# A nanobody against a flavin reductase family protein

This site posed a mixed chemical problem: it placed exposed leucines beside loops rich in glycine and charged residues. A binder had to cover nonpolar surface while finding partners for the backbone groups and charges it buried. The target was a flavin reductase family protein from the Terrabacteria group, and the binder was a 121-residue nanobody. All structures and outcomes described here were computed, and remain unverified by experiment.

Target sequence: MEKRAIELNRLDLQPFSAFDPDGLLLVVGESVEKANVMTIGWGTFGIMWRKPVVMAMVRPTRYTWEFISEAADFTVNWLSSDKKDALQLCGTASGRDINKFAAAGLHPVQAGKVSSPILEESVLSLECRIIYKDLLRPEQFIDPLLELHYGQKDYHGLFYGEVVAATGTSAFLRKDEKDCTALHAD

Starting nanobody: QVQLVESGGGLVQAGGSLRLSCAASGRISSRANFGWFRQAPGKEREFVAVVSWSSGITDYAHSVKGRFTISRDNAKNTVYLQMNSLKPEDTAVYYCAVLNIGYDDRGEIYWGQGTQVTVSS

The predicted pose of the binder on its target:
């Protein structure tokens, strides 16, 4: 399927099916040659500070932390359902141990607006400029089950990226007739 | 695919001690965390303690620090909760839980059936 630039006001995202069950690919780096990839199973999309924002979560114990903790940007990449093996590899192996791009058959390419590459194999790529970051604070957990995620005290860093470009297939383009038919029966 | 069986609950006088056990069967990730939770009738479930399967690092709810100790025995696939200086407010059903965590934070929580602890005054 052909990919094209998508205007952000026409971007159609499904937040509750994007990360679960298969995950998305977080890519961080200075260039195509100096980048890391990992599968992320958690995150959010929305409007914050009047900007379109993706919030990505990374534990300080992951190799990706060495890239994202001082990075200016990242990309978030969707793969088609027939590439679940690549998502599983990037979600179960460390970039310290292997070149995950090569092992997963992924080809990083230069992004349009950020230093972190996007993936040739993606069906949607979001280019995100980091505008705020924080660390989860366990004293703020209200639901006690959240503690079960942090037995190593490896509370996630939170990286808020303003979406500055989107490139994807028509599947991610809002369908005015289909999406608005029930609301605009006038 | 993980099954958890709690044991060791019962009736005890205030000031007494109990040791709970949680035997796990099935695949346990090296990155797994085990926890104890409790729920009194009409109340929300609350966190008691957590232990990292690999490192043995622990953490506790404030209400049990200094009285309860969580531990694990990797060889027996078993987690324990030693409860000392028990108080009537510790009365609850105690649940063991495990989260098998992948590098992408995907994982499933598995729960035991619970074991009743009753502390009489």

Numbering runs sequentially along each chain, not by an antibody scheme. Substitutions always refer to the binder, and each variant was compared with the parent sequence, the best design up to that point.

## The L148 patch and the CDR3 loop

The first variant combined N33L and D104H, and the calculation strongly disfavored it. Binder N33, in CDR1, had hydrogen-bonded to the backbone of target L148, while D104, in CDR3, had made backbone hydrogen bonds with target G41 and G91. The variant could not be placed reliably on the target, so neither substitution could be singled out.

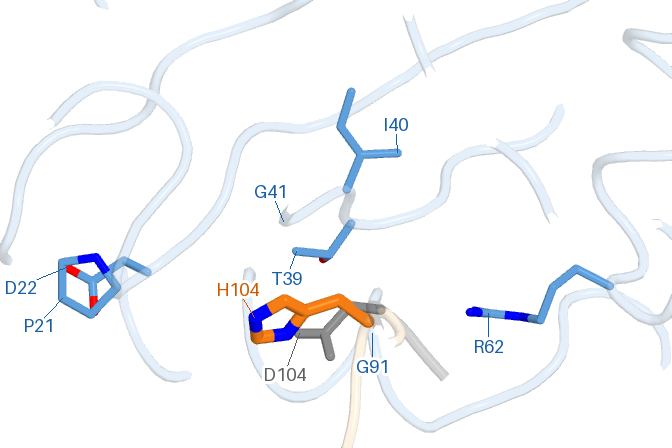
D104H near target T39, G41 and G91, with the old side chain in gray, the new one in orange and target residues in blue. Each close-up shows one of several predicted models, with close polar atoms joined by dashes; some don't hold up in repeat predictions, and the text doesn't count them.

L99N with I101R, both in CDR3, left the prediction about level. Binder N99 kept the leucine's contact with target L148 and hydrogen-bonded to H149. R101 exchanged packing on target H149 for a salt bridge with D154, but approached the positive R59, so attraction and repulsion may have offset each other.

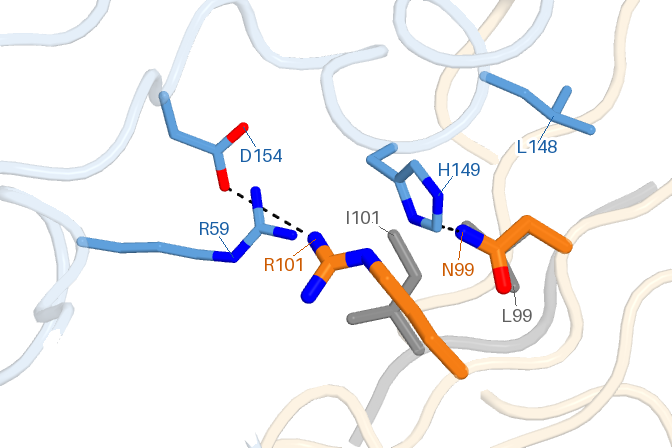
L99N and I101R beside target R59, L148, H149 and D154.

On its own, I101P was predicted to be tolerated, without benefit. Proline only grazed target R59 and H149, suggesting that the isoleucine's packing on H149 contributed little. The parent sequence was kept.

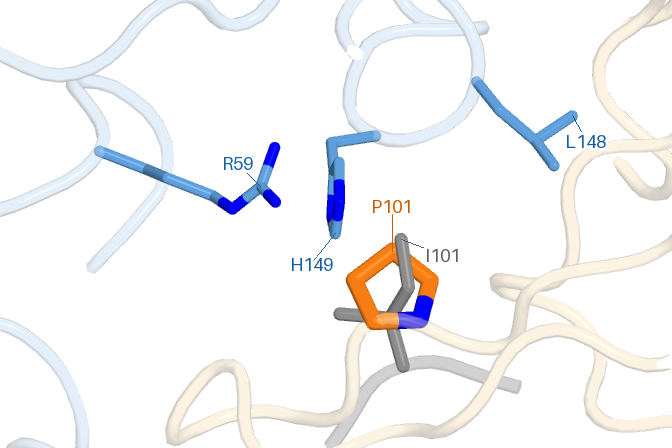
I101P near target R59 and H149.

For S55T with D104T, the predicted effect was positive, and both were carried forward. Position 55, in CDR2, skimmed target Q152 before and after. Binder T104 rested on target G41 without the aspartate's backbone bonds, while binder Y103 moved from target R62 to T39 and D22. Removing a negative charge near target D22 may have helped, although neither substitution was tested alone.

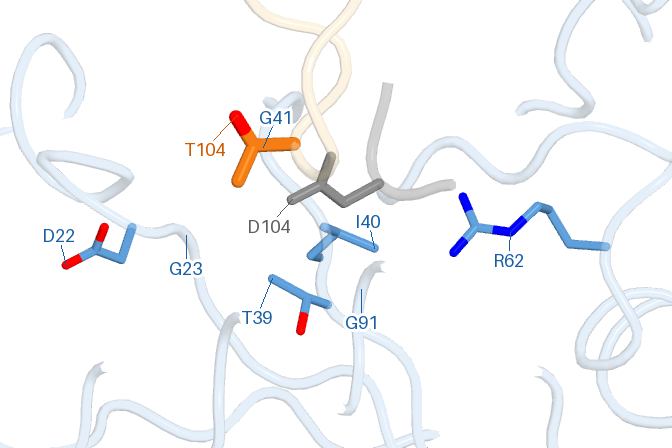
D104T among target D22, T39, G41 and G91.

T58D made no appreciable difference to the prediction. Both side chains lay at the CDR2 edge of the interface, scarcely reaching target G151 and K153.

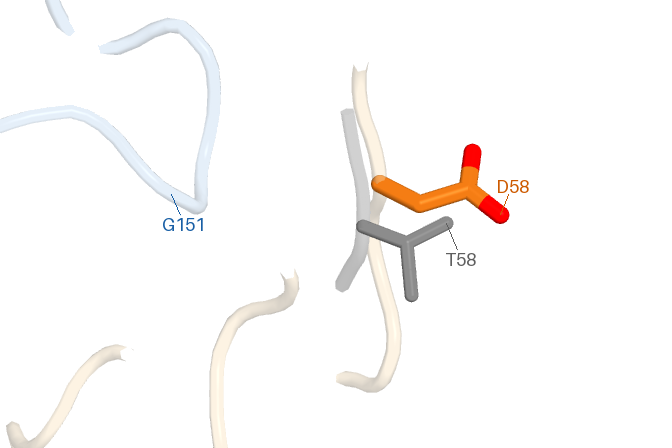
T58D beside target G151.

A large predicted loss followed R106I. In the parent sequence, this CDR3 arginine formed a salt bridge with target D20; isoleucine instead packed against D20 and G41. Binder Y103 also lost its hydrogen bond to target D22. A β-branched hydrocarbon may have been a poor fit against this polar loop.

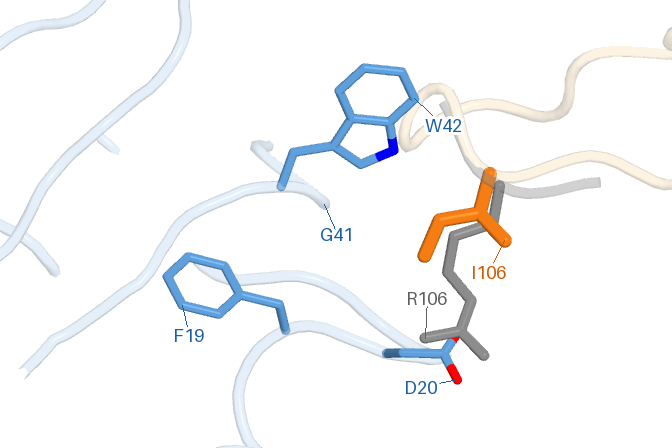
R106I near target D20, G41 and W42.

## CDR1, CDR2 and the L148–K153 stretch

Together, N33E and V98I were predicted to destabilize the complex severely. Binder E33 still touched target L148 but lost the hydrogen bond to its backbone, plausibly because a carboxylate cannot donate to a carbonyl. Position 98 went from marginal contact to no consistent contact, which made E33 the likelier, though unproven, cause.

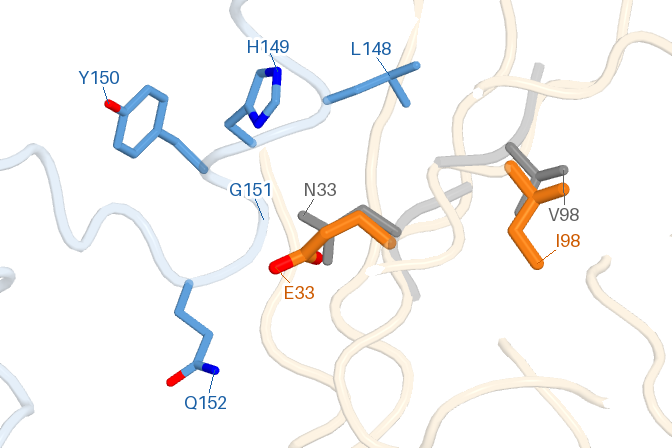
N33E and V98I alongside target L148 to Q152.

The calculation was indifferent to S54N. Serine and asparagine alike only brushed target Q152, leaving the interface essentially unchanged.

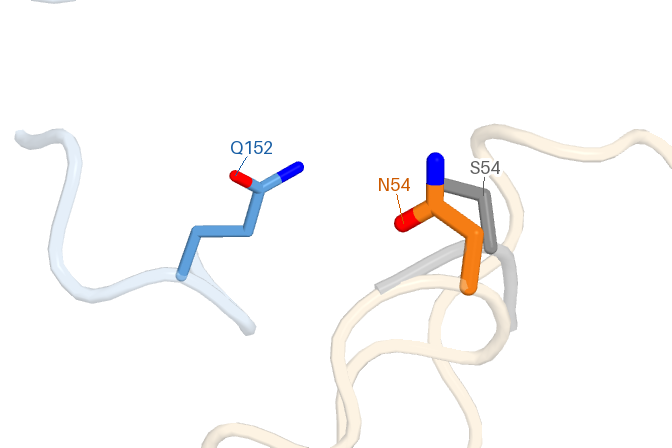
S54N next to target Q152.

Pairing I101R with T104D was disfavored by the calculation. Binder R101, replacing an isoleucine now without stable contacts, again sat between target D154 and R59. D104 recovered its backbone bonds to target G41 and G91, but binder Y103 swung from target D22 back to R62. Since R101 had been tolerated in an earlier pairing, the result suggested that threonine suited position 104 better than aspartate.

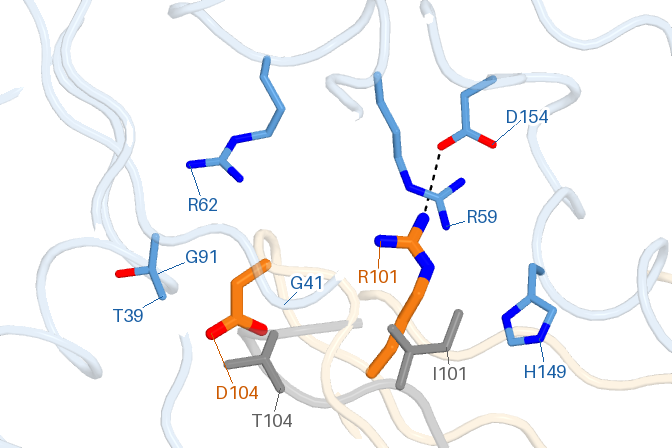
T104D and I101R with target G41, R59, G91 and D154.

L99Y plus I109K was predicted to be highly damaging. Both original CDR3 residues had packed on target L148, and the variant yielded no dependable binding arrangement. A larger ring could have crowded this patch, or lysine could have buried a charge there.

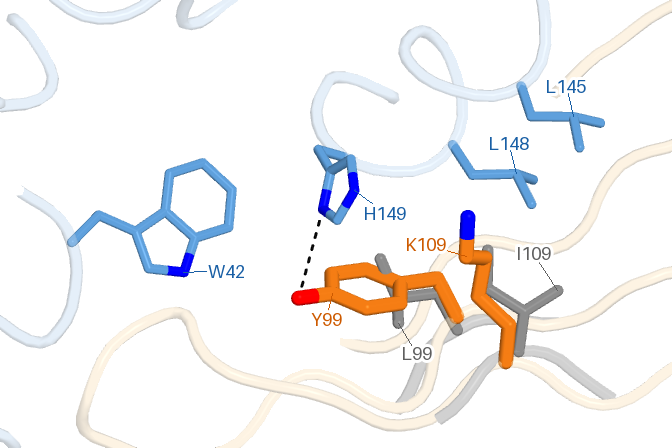
L99Y and I109K around target L145, L148 and H149.

I57S and A97P brought a predicted gain, and both entered the parent sequence. In CDR2, binder S57 traded the isoleucine's packing on target Q152 for a hydrogen bond to the G151 backbone. At the base of CDR3, P97 packed on target L148, which alanine had hardly reached. Binder N33 also gained a bond to the target H149 backbone. Either substitution, or both, could have been responsible.

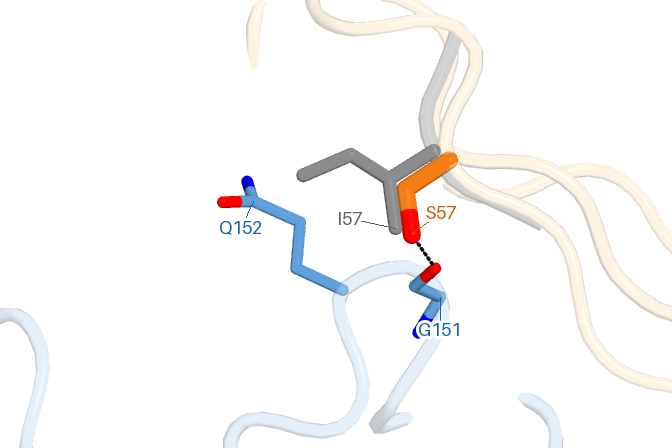
I57S beside target G151 and Q152.

F34V with D59E produced no clear predicted change. Binder position 34 remained peripheral to target L148. The longer E59 formed a salt bridge with target K153 and escaped the aspartate's proximity to E147, yet the pair offered no net advantage and was not retained.

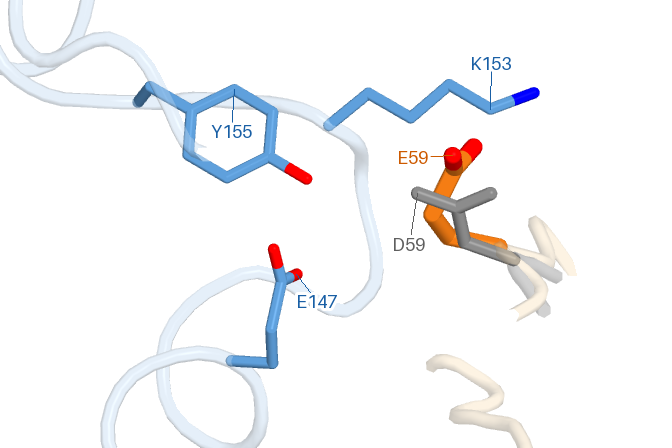
D59E near target E147, K153 and Y155.

## The CDR3 tip and the CDR2 rim

The combination of T104V and R106F was predicted to be neutral. Binder V104 packed on target T39 and G41 but lacked the backbone bond to G41 that T104 now made. F106 kept contact with target G41 while giving up the arginine's bonds to F19 and D20. New hydrogen bonds from binder Y103 to the target backbone at D22, L87 and Q88 may have compensated.

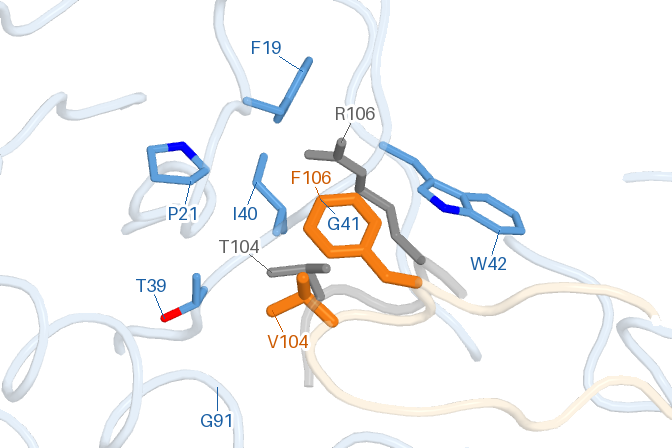
T104V and R106F near target F19, T39, G41 and W42.

With S54R and I101P, the predicted effect was negative. Both positions had been marginal, and neither new residue held a lasting contact. The cost may have been indirect, since binder D105 lost its salt bridge to target R62 and its hydrogen bond to H156.

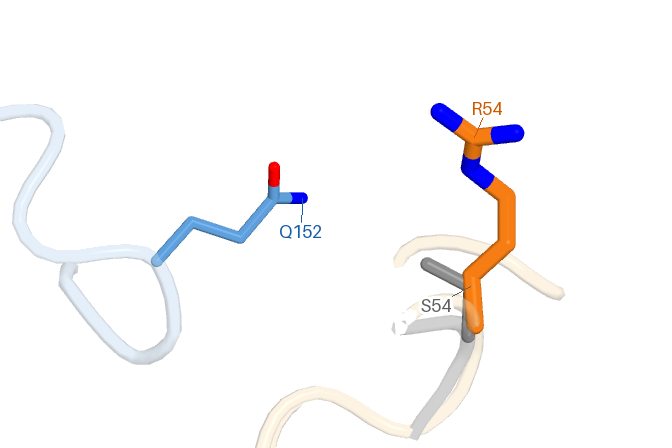
S54R near target Q152.

R106G was predicted to be advantageous and was adopted. Glycine surrendered the salt bridge to target D20, the bond to the F19 backbone and nearly all packing, while binder Y103 switched from the side chain of target D22 to its backbone. These contacts did not readily explain the gain. Glycine may have let the loop settle more easily, which would also fit the poor result with the conformationally restricted isoleucine.

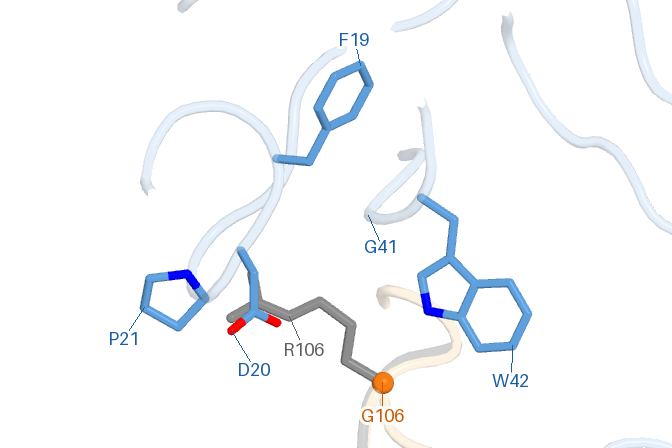
R106G beside target F19, D20, G41 and W42.

## Binder side chains facing L148 and R59

The single substitution N33D was strongly disfavored. Binder D33 still packed on target L148 and found a bond to the G151 backbone, but lost those to L148 and H149. Because the two side chains are nearly identical in shape, this pointed to a need for the neutral, hydrogen-donating amide, consistent with the earlier leucine and glutamate variants.

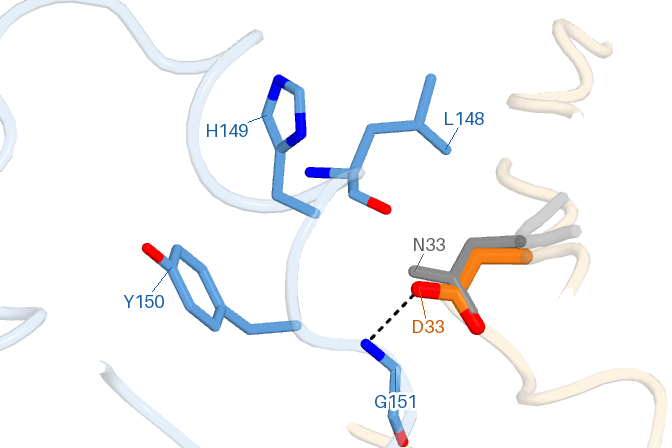
N33D alongside target L148, H149 and G151.

T104L with D105T gave a large predicted loss. Binder L104 spread across target P21, D22, G23 and T39 but no longer bonded to G41. T105 kept contact with target W42 while losing the salt bridge to R59 and the hydrogen bond to H156. Extra packing apparently could not replace these polar interactions, although the two effects were not separated.

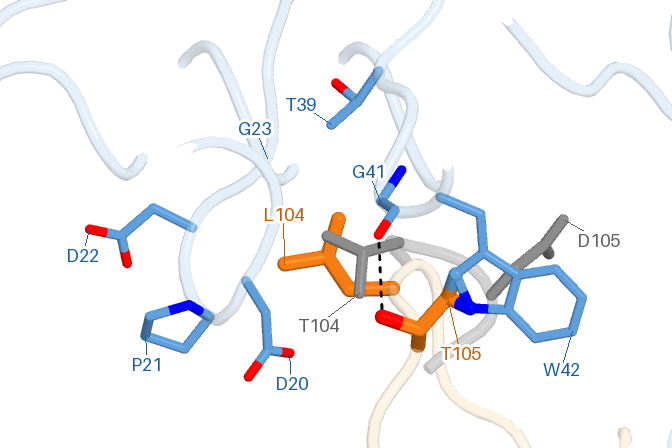
T104L and D105T among target D22, T39, G41 and W42.

## What this target wants from a binder

The best design carried S55T, I57S, A97P, D104T and R106G. The calculation favored it by a wide margin over the start and modelled its interface with confidence.

Best design: QVQLVESGGGLVQAGGSLRLSCAASGRISSRANFGWFRQAPGKEREFVAVVSWSTGSTDYAHSVKGRFTISRDNAKNTVYLQMNSLKPEDTAVYYCPVLNIGYTDGGEIYWGQGTQVTVSS

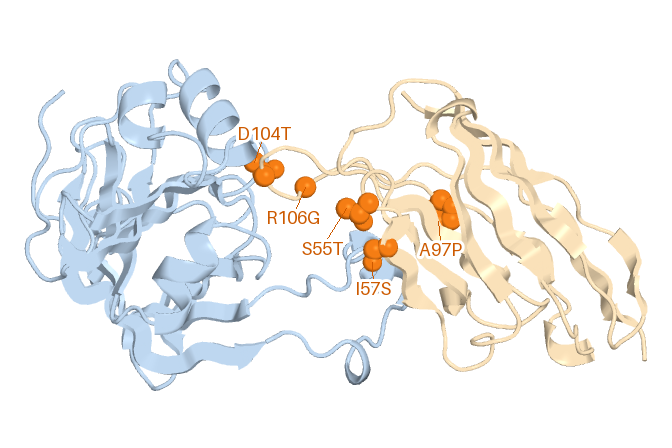
The whole final complex, with the target in pale blue, the binder in pale orange and side chains that differ from the start as orange spheres.

The predictions favored a largely nonpolar cover for target L145 and L148, supplied by binder F37, V50, P97, L99, I109 and W111. Beside it, they favored asparagine at binder position 33 to bond with the target backbone, and a small hydroxyl at 57, introduced together with P97, to meet target G151.

At the CDR3 tip, the favored arrangement had binder Y103 lying across target D22, T39 and G91, a compact T104 against G41, an acidic D105 engaging R59 and H156, and glycine at 106. Binder positions 54, 58 and 101 offered little to gain.

The predictions argued against acids at binder position 33 and isoleucine at 106. From paired substitutions, they also cautioned against bulk at 104, removing the charge at 105, and adding bulk or charge over target L148. A new salt bridge was not, by itself, a reason to expect tighter binding.